# A minibinder against a Runella PepSY-like protein

The target is a PepSY-like domain-containing protein from Runella sp., and the sequence used may be just one domain of it.

Target sequence: MKKYLLPAVLILLNLQSCKQKVSYDHLPQGVKTNFAAHVTDAKEVTWEKNLDYYFAYFTMNGEQGMAVFYRADGNWLETDQALSINDLTAEQRKMLMRYKSADIKKMTEVKKNDNTDEIKVKIAQ

Starting binder (69 residues): KEIFPYIVPVRGGSPFIMFFEDLSPETLEKLKAEFASKQGKLTADEVRERFRRFVRENGVKASSIFISQ

Here is the predicted structure of the unmutated complex.
Amino acid sequence: MKKYLLPAVLILLNLQSCKQKVSYDHLPQGVKTNFAAHVTDAKEVTWEKNLDYYFAYFTMNGEQGMAVFYRADGNWLETDQALSINDLTAEQRKMLMRYKSADIKKMTEVKKNDNTDEIKVKIAQ
Amino acid sequence: KEIFPYIVPVRGGSPFIMFFEDLSPETLEKLKAEFASKQGKLTADEVRERFRRFVRENGVKASSIFISQ
């Protein structure tokens, strides 16, 4: 009966949803093309696949970065990279003035393909 | 360009801070309507999703600051 196949398939899909390393030569061409178009000056690039998503992990200007591409046509979804306080606009810095500089532990810029940028700020305590 | 900051109180966390570029008066009224009745009632994730939907639907350019500990 097909009921037994559905539970088994779901279990196998969960086990196979772990990230898998992927060599550059085995990437879909669309992913290769869109990586080159959206991520410049990346060094030490490694790739992983999870379900329909391709993850690029890289170093840019000595800091860790990540980019995400969807399916074989490699539609770019997201790029994450580290920020320093000097990368912020005056308005953004003004909003963070309530925090001591020493308490700001990490800032990450997340650029998405929907005209939004998010700055994630991790504060001590 | 003109930057318009907008701050939304978040349930159980630091406020979600938004920065919109070149808002028209009509779009500003929509922005206020999107969040006016939900001040402090939404989680950070819910505010983020409303923010992203608002940007997409109104064709604006924006950034945000999300603060965590």

The site combines a target helix, bearing E91, Q92, M95, L96 and Y99, with a strand running from T116 to I123. In the starting model, binder strand 3 (A62 to S68) paired with that strand through backbone hydrogen bonds. Side chains from all three binder strands met the target helix, while binder helix 2 lay against the target's K112 to E118 stretch.

All structures and binding changes described here were computed, and none was measured in the lab. Each mutant was built on, and compared with, the best design so far, called the template. Residues are the binder's unless marked as the target's.

## The strand pairing and target E118

The first mutant combined F16L and R48I. F16, in strand 2, had grazed target E118, and R48, in helix 2, had lain against that glutamate in a salt bridge. Modelled with the target, this was seemingly a far weaker binder. No reliable pose emerged. Losing the charge pair may have mattered, but the two changes could not be separated.

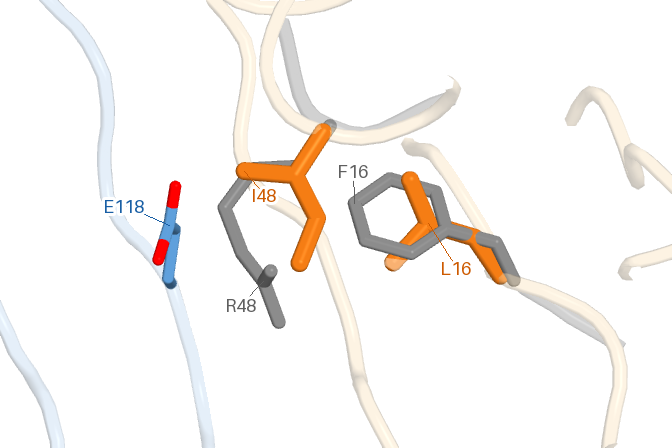
R48I and F16L near target E118, with old side chains in gray, new ones in orange and target residues in blue. These views use one predicted model apiece and draw its polar contacts as dashes; the discussion ignores those that don't recur across predictions.

F16L was next paired with F66L. F66 had rested on target E118 and made backbone bonds to target I119 and V121. The changes rendered the binder less potent in the prediction. It adopted a different pose, with L66 against target K120 and without those bonds, while L16 brushed target K112 and E118. Either leucine could have disturbed the pairing.

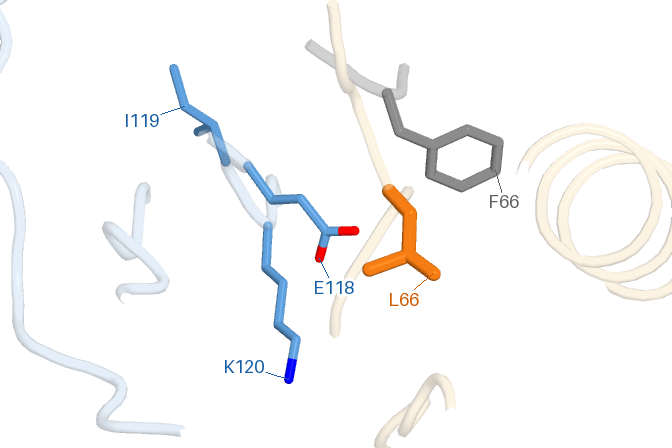
F66L beside target E118, I119 and K120.

F66D changed the same strand position, together with F51Y in helix 2, where F51 had contacted target T116. With these, the binder was predicted to grip much worse. Y51 still met T116 and D66 kept the backbone bonds, but its contact with target E118 was gone. Repulsion between the two carboxylates was a plausible cause, although Y51 may have contributed.

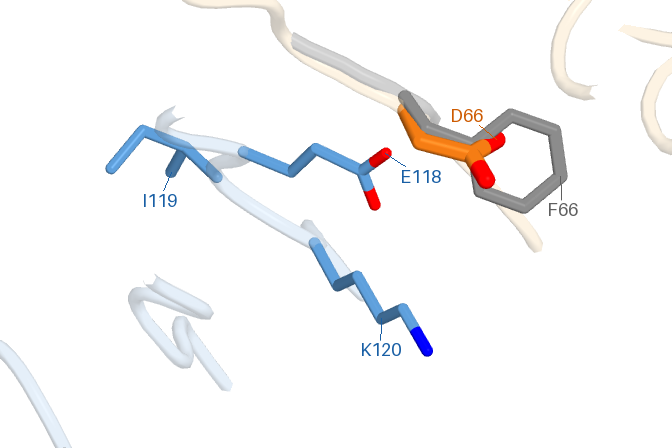
F66D with target E118, I119 and K120.

S64P was evaluated alone, replacing a serine whose backbone bonded to target D117 and I119. This mutant was expected to bind far more weakly than the template. The model could not place it with confidence. Proline has no amide hydrogen to donate and fits poorly within a sheet, so it probably broke the pairing.

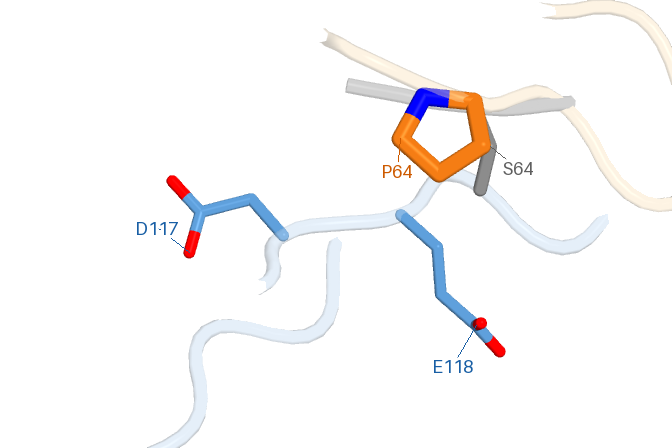
S64P next to target D117 and E118.

S64R replaced the same serine, alongside D22N in a loop with no lasting target contact. When introduced, the pair improved predicted binding. R64 kept both backbone bonds and laid its side chain on target E118, which R48 released. I3 gained target E91 and I65 gained target I119, while P5 left target M95. A long, positive side chain plausibly suited the acidic strand, though D22N was not tested separately. Both changes entered the template.

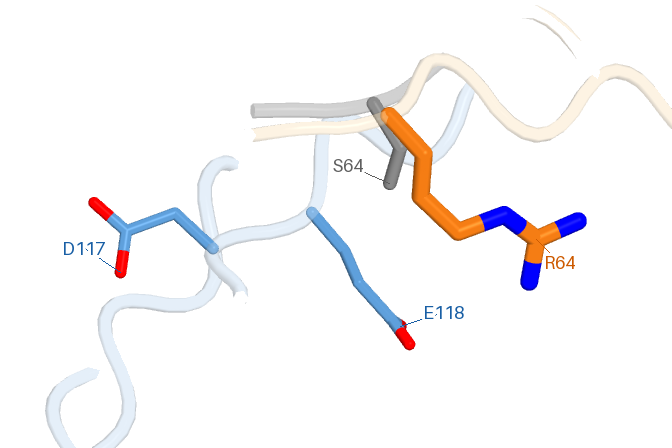
S64R beside target D117 and E118.

## The binder's sheet

M18F altered a strand 2 residue that had no steady contact with the target. Once it was introduced, the modelled interaction weakened sharply. F18 did not engage the target either. K61 picked up target N115, but I7 lost target M95 and I67 lost target L96. The ring may have disturbed the binder's own packing and shifted the sheet.

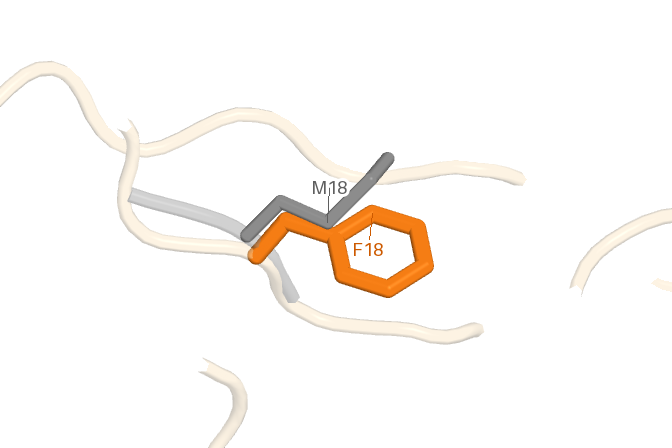
M18F, with no target residue close enough to draw.

A62K and I67E changed opposite ends of strand 3. A62 had made backbone bonds to target N115 and D117, and I67 had sat against target L96 and Y99. In the model, this variant appeared to be a much weaker binder. It had no dependable pose. A charge on that hydrophobic patch would be costly, and lysine may have crowded position 62.

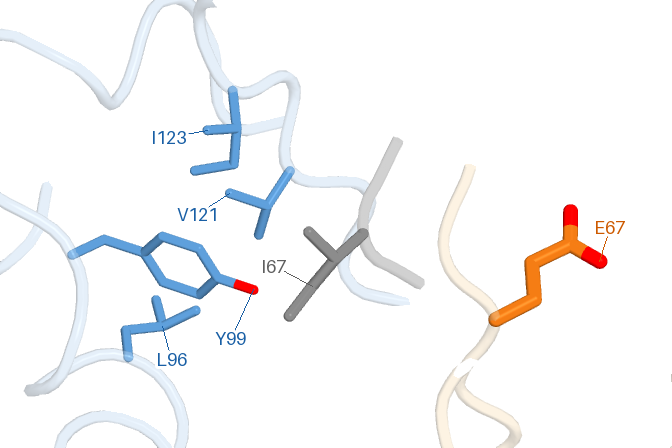
I67E, overlaid on the template's pose, with target L96, Y99, V121 and I123.

I7T came with A62R. I7, in strand 1, had touched target M95, while A62 had bonded to the target backbone as before. The changes left the binder far less potent by prediction. Again no convincing complex formed. Threonine added polarity at a nonpolar contact and arginine added bulk at the start of the pairing, and either could have been responsible.

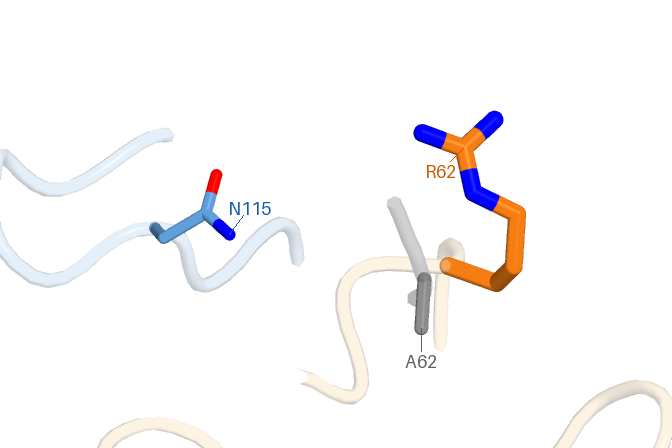
A62R near target N115.

R64E reversed the charge of the residue lying on target E118 and bonded to the backbone of target D117 and I119. With it, the binder's computed grip was much worse. Its position on the target became uncertain. As the only change, the glutamate accounted for the loss, most likely through repulsion from target D117 and E118.

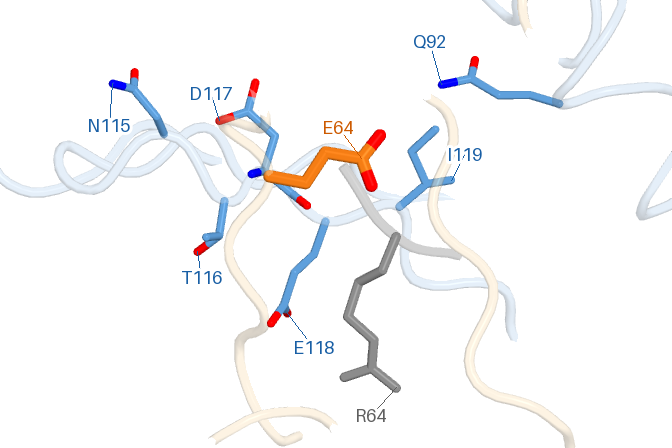
R64E, overlaid on the template's pose, with target Q92 and N115 to I119.

I3V and F66H were evaluated together. I3, in the N-terminal loop, had contacted target E91, and F66 by then held only its backbone bonds to target I119 and V121. The mutant was predicted to bind more strongly than the template. V3 reached target T89 as well as E91, and H66 kept the bonds while settling against target E118. A polar ring able to donate a hydrogen bond may suit that glutamate better than phenylalanine, leucine or aspartate, though the credit could not be divided from I3V. Both were carried forward.

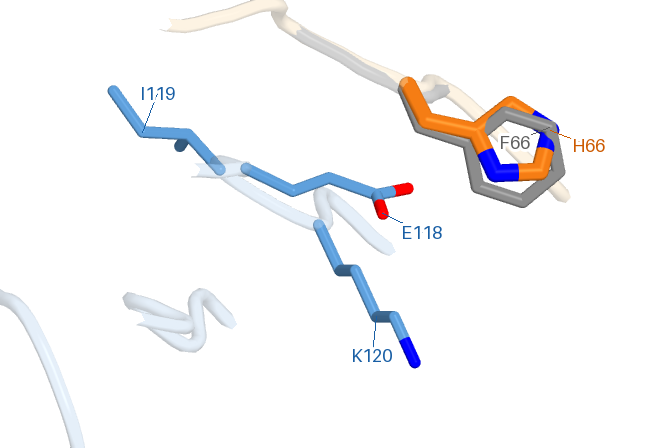
F66H with target E118, I119 and K120.

## Helix 2 and strand 1

P5N was combined with V55A. P5, in strand 1, had rested on target E91, and V55, in helix 2, on target N115 and T116. Introducing them greatly impaired predicted binding. N5 only skimmed target E91 and M95, and A55 made no consistent contact. I7 lost target M95 and A62 lost its backbone bonds, although R48 regained its salt bridge to target E118. Both flanks of the interface seemed to have loosened.

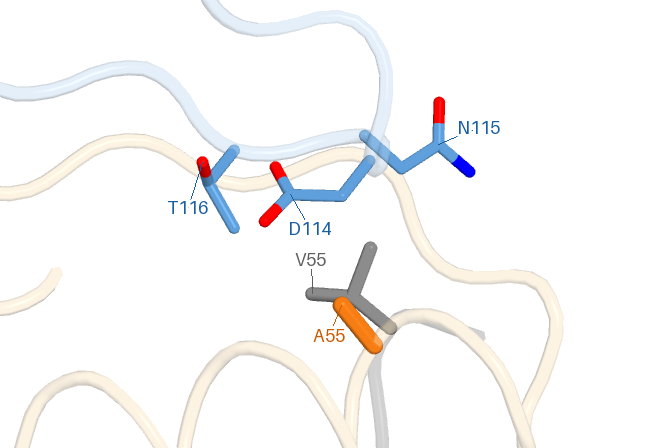
V55A near target D114, N115 and T116.

R52Q and V60Y followed. R52, in helix 2, had formed a salt bridge with target D114 and touched target T116, while loop residue V60 had only brushed target N115. With both in place, the computed interaction weakened. Q52 retained T116 without the salt bridge, Y60 remained a marginal contact, and P5 gained target M95. The lost charge may have counted, but so may the bulky tyrosine.

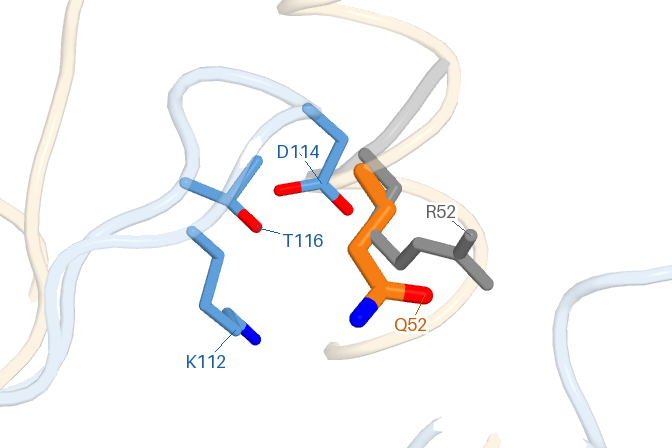
R52Q with target K112, D114 and T116.

I7V removed one methyl group from the residue lying on target M95. Modelled in complex, this variant was seemingly a stronger binder. V7 now met target Y99, as did P15 and I17, and P5 reached target M95. R52 lost target D114 and T116, and R64 lost a salt bridge to target E118. The slightly smaller side chain apparently let the sheet settle against the tyrosine, outweighing those losses. This mutant became the template.

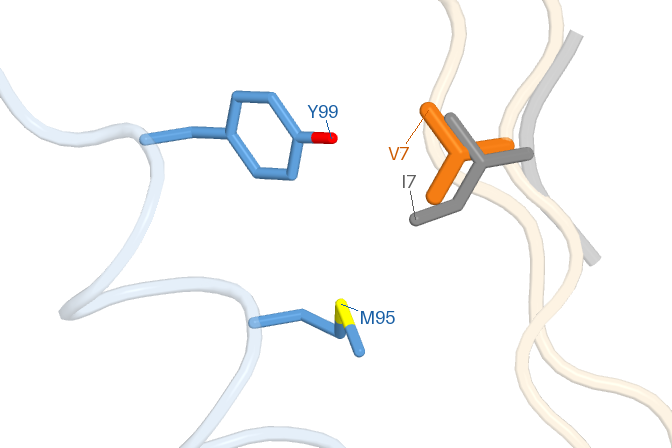
I7V beside target M95 and Y99.

V7A shortened that position further and came with I65W. V7 had contacted target Y99, and I65 had sat among target Q92, L96 and I119. The pair made the binder much less potent in the model. W65 kept those neighbours and added target L88, M95 and V121, and R52 recovered its contacts. However, A7 lost steady contact, P5 left target E91 and M95, and P15 left target Y99. Tryptophan may have propped the sheet away from the helix, or alanine may have been too short to reach it.

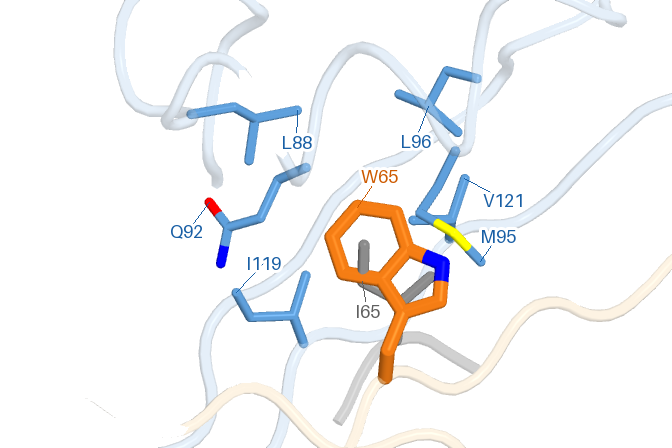
I65W among target L88, Q92, M95, L96, I119 and V121.

V55A was then made alone, trimming the valine that lay on target N115 and T116. With this change, the binder was expected to grip far worse. No trustworthy pose was found. Together with the earlier P5N and V55A mutant, this suggested that valine's two methyl groups helped seat helix 2 on the target.

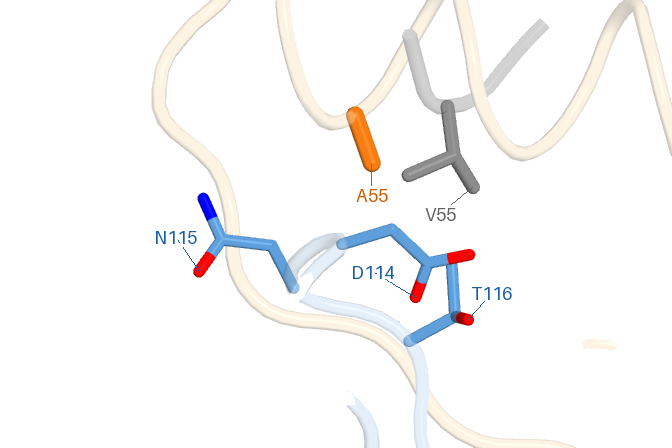
V55A alongside target D114, N115 and T116.

## Around target D117 and the flanking contacts

A62F and R64Q were evaluated as a pair. A62 had bonded to the backbone of target N115 and D117, and R64 to that of target D117 and I119 while lying on target E118. Predicted binding fell far below the template's. The model gave no settled placement. As with lysine and arginine, a large residue at 62 may not have fitted, but removing the charge at 64 was another possible cause.

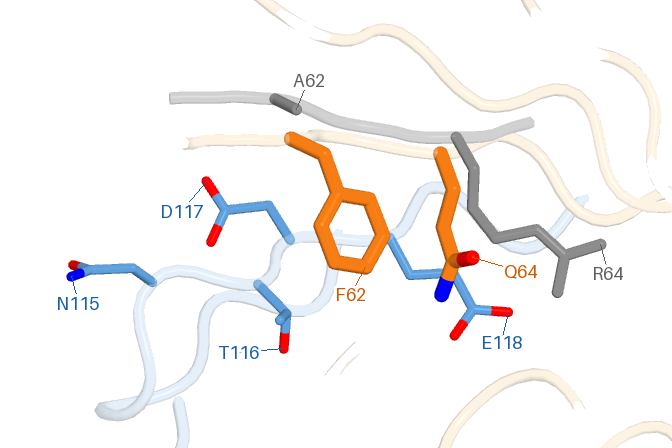
R64Q and A62F with target N115, T116, D117 and E118.

K61M and R64A removed two positive charges. K61, in the loop before strand 3, had formed a salt bridge with target D117, and R64 had covered target E118. Their introduction severely impaired modelled binding. M61 made no lasting contact and A64 kept only the backbone bonds. F16 and R48 moved onto E118, but P5 lost the target helix and A62 lost its bond to target N115. The acidic strand had probably lost useful charge partners.

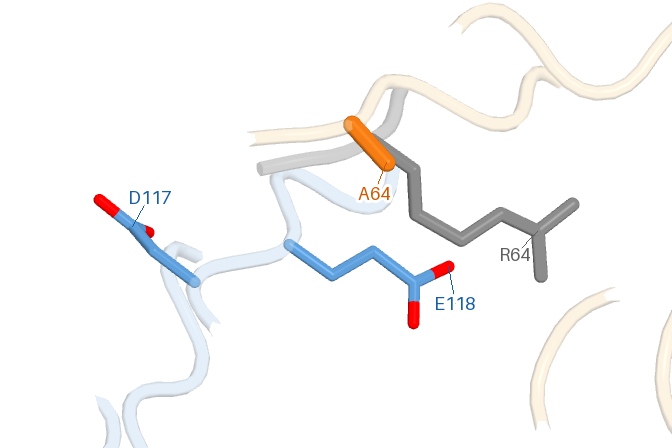
R64A next to target D117 and E118.

I17Q was paired with R52Y. I17, in strand 2, had leaned on target Y99, and R52 had been close to the like charge of target K112. Once both were introduced, the predicted interaction weakened greatly. Y52 touched target T116 and Q17 met target M95 instead of Y99. V7 and P15 also left Y99, and P5 left M95. Breaking up this nonpolar cluster probably outweighed any relief of repulsion, though neither change was isolated.

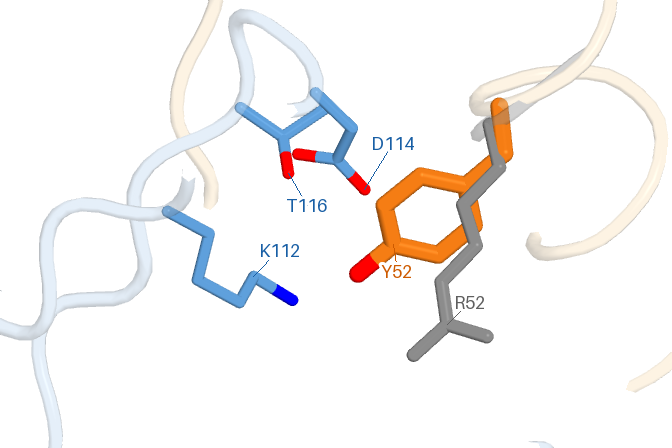
R52Y with target K112, D114 and T116.

## The resulting interface

The best design overall was the I7V mutant, which carried I3V, I7V, D22N, S64R and F66H. It was predicted to bind far better than the starting design, with a confidently modelled interface that included a hydrogen bond from H66 to target E118.

Final binder: KEVFPYVVPVRGGSPFIMFFENLSPETLEKLKAEFASKQGKLTADEVRERFRRFVRENGVKASRIHISQ

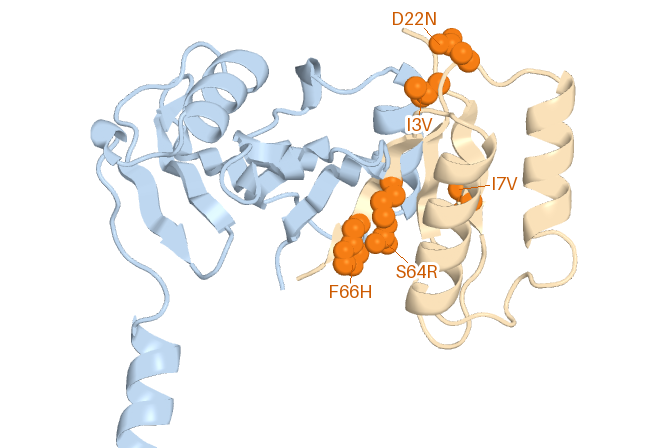
The whole final complex, with the target in pale blue, the binder in pale orange and side chains that differ from the start as orange spheres.

## What the target wants

The predictions favored an unbroken backbone pairing between binder positions 62 to 68 and the target's N115 to I123. Along it, they favored positive or hydrogen-bond-donating side chains near target D117 and E118, namely K61, R64 and H66. Proline or glutamate at 64 was strongly disfavored. Aspartate at 66 and large residues at 62 also fared badly, although always alongside a second change.

Against the target helix, the models preferred nonpolar side chains of moderate size: P5 and F19 on target M95, I65 and I67 on target L96, and V7, P15, I17 and I67 around target Y99. Valine beat isoleucine at 7, while mutants with polar residues at 5, 7, 17 or 67, or with tryptophan at 65, all lost ground.

On the other flank, F51 and V55 covered target T116, and the predictions favored keeping valine at 55 rather than trimming it. They also favored leaving M18 in place despite its lack of target contact. The salt bridges from R48 and R52 appeared dispensable, since each vanished in a mutant with better predicted binding.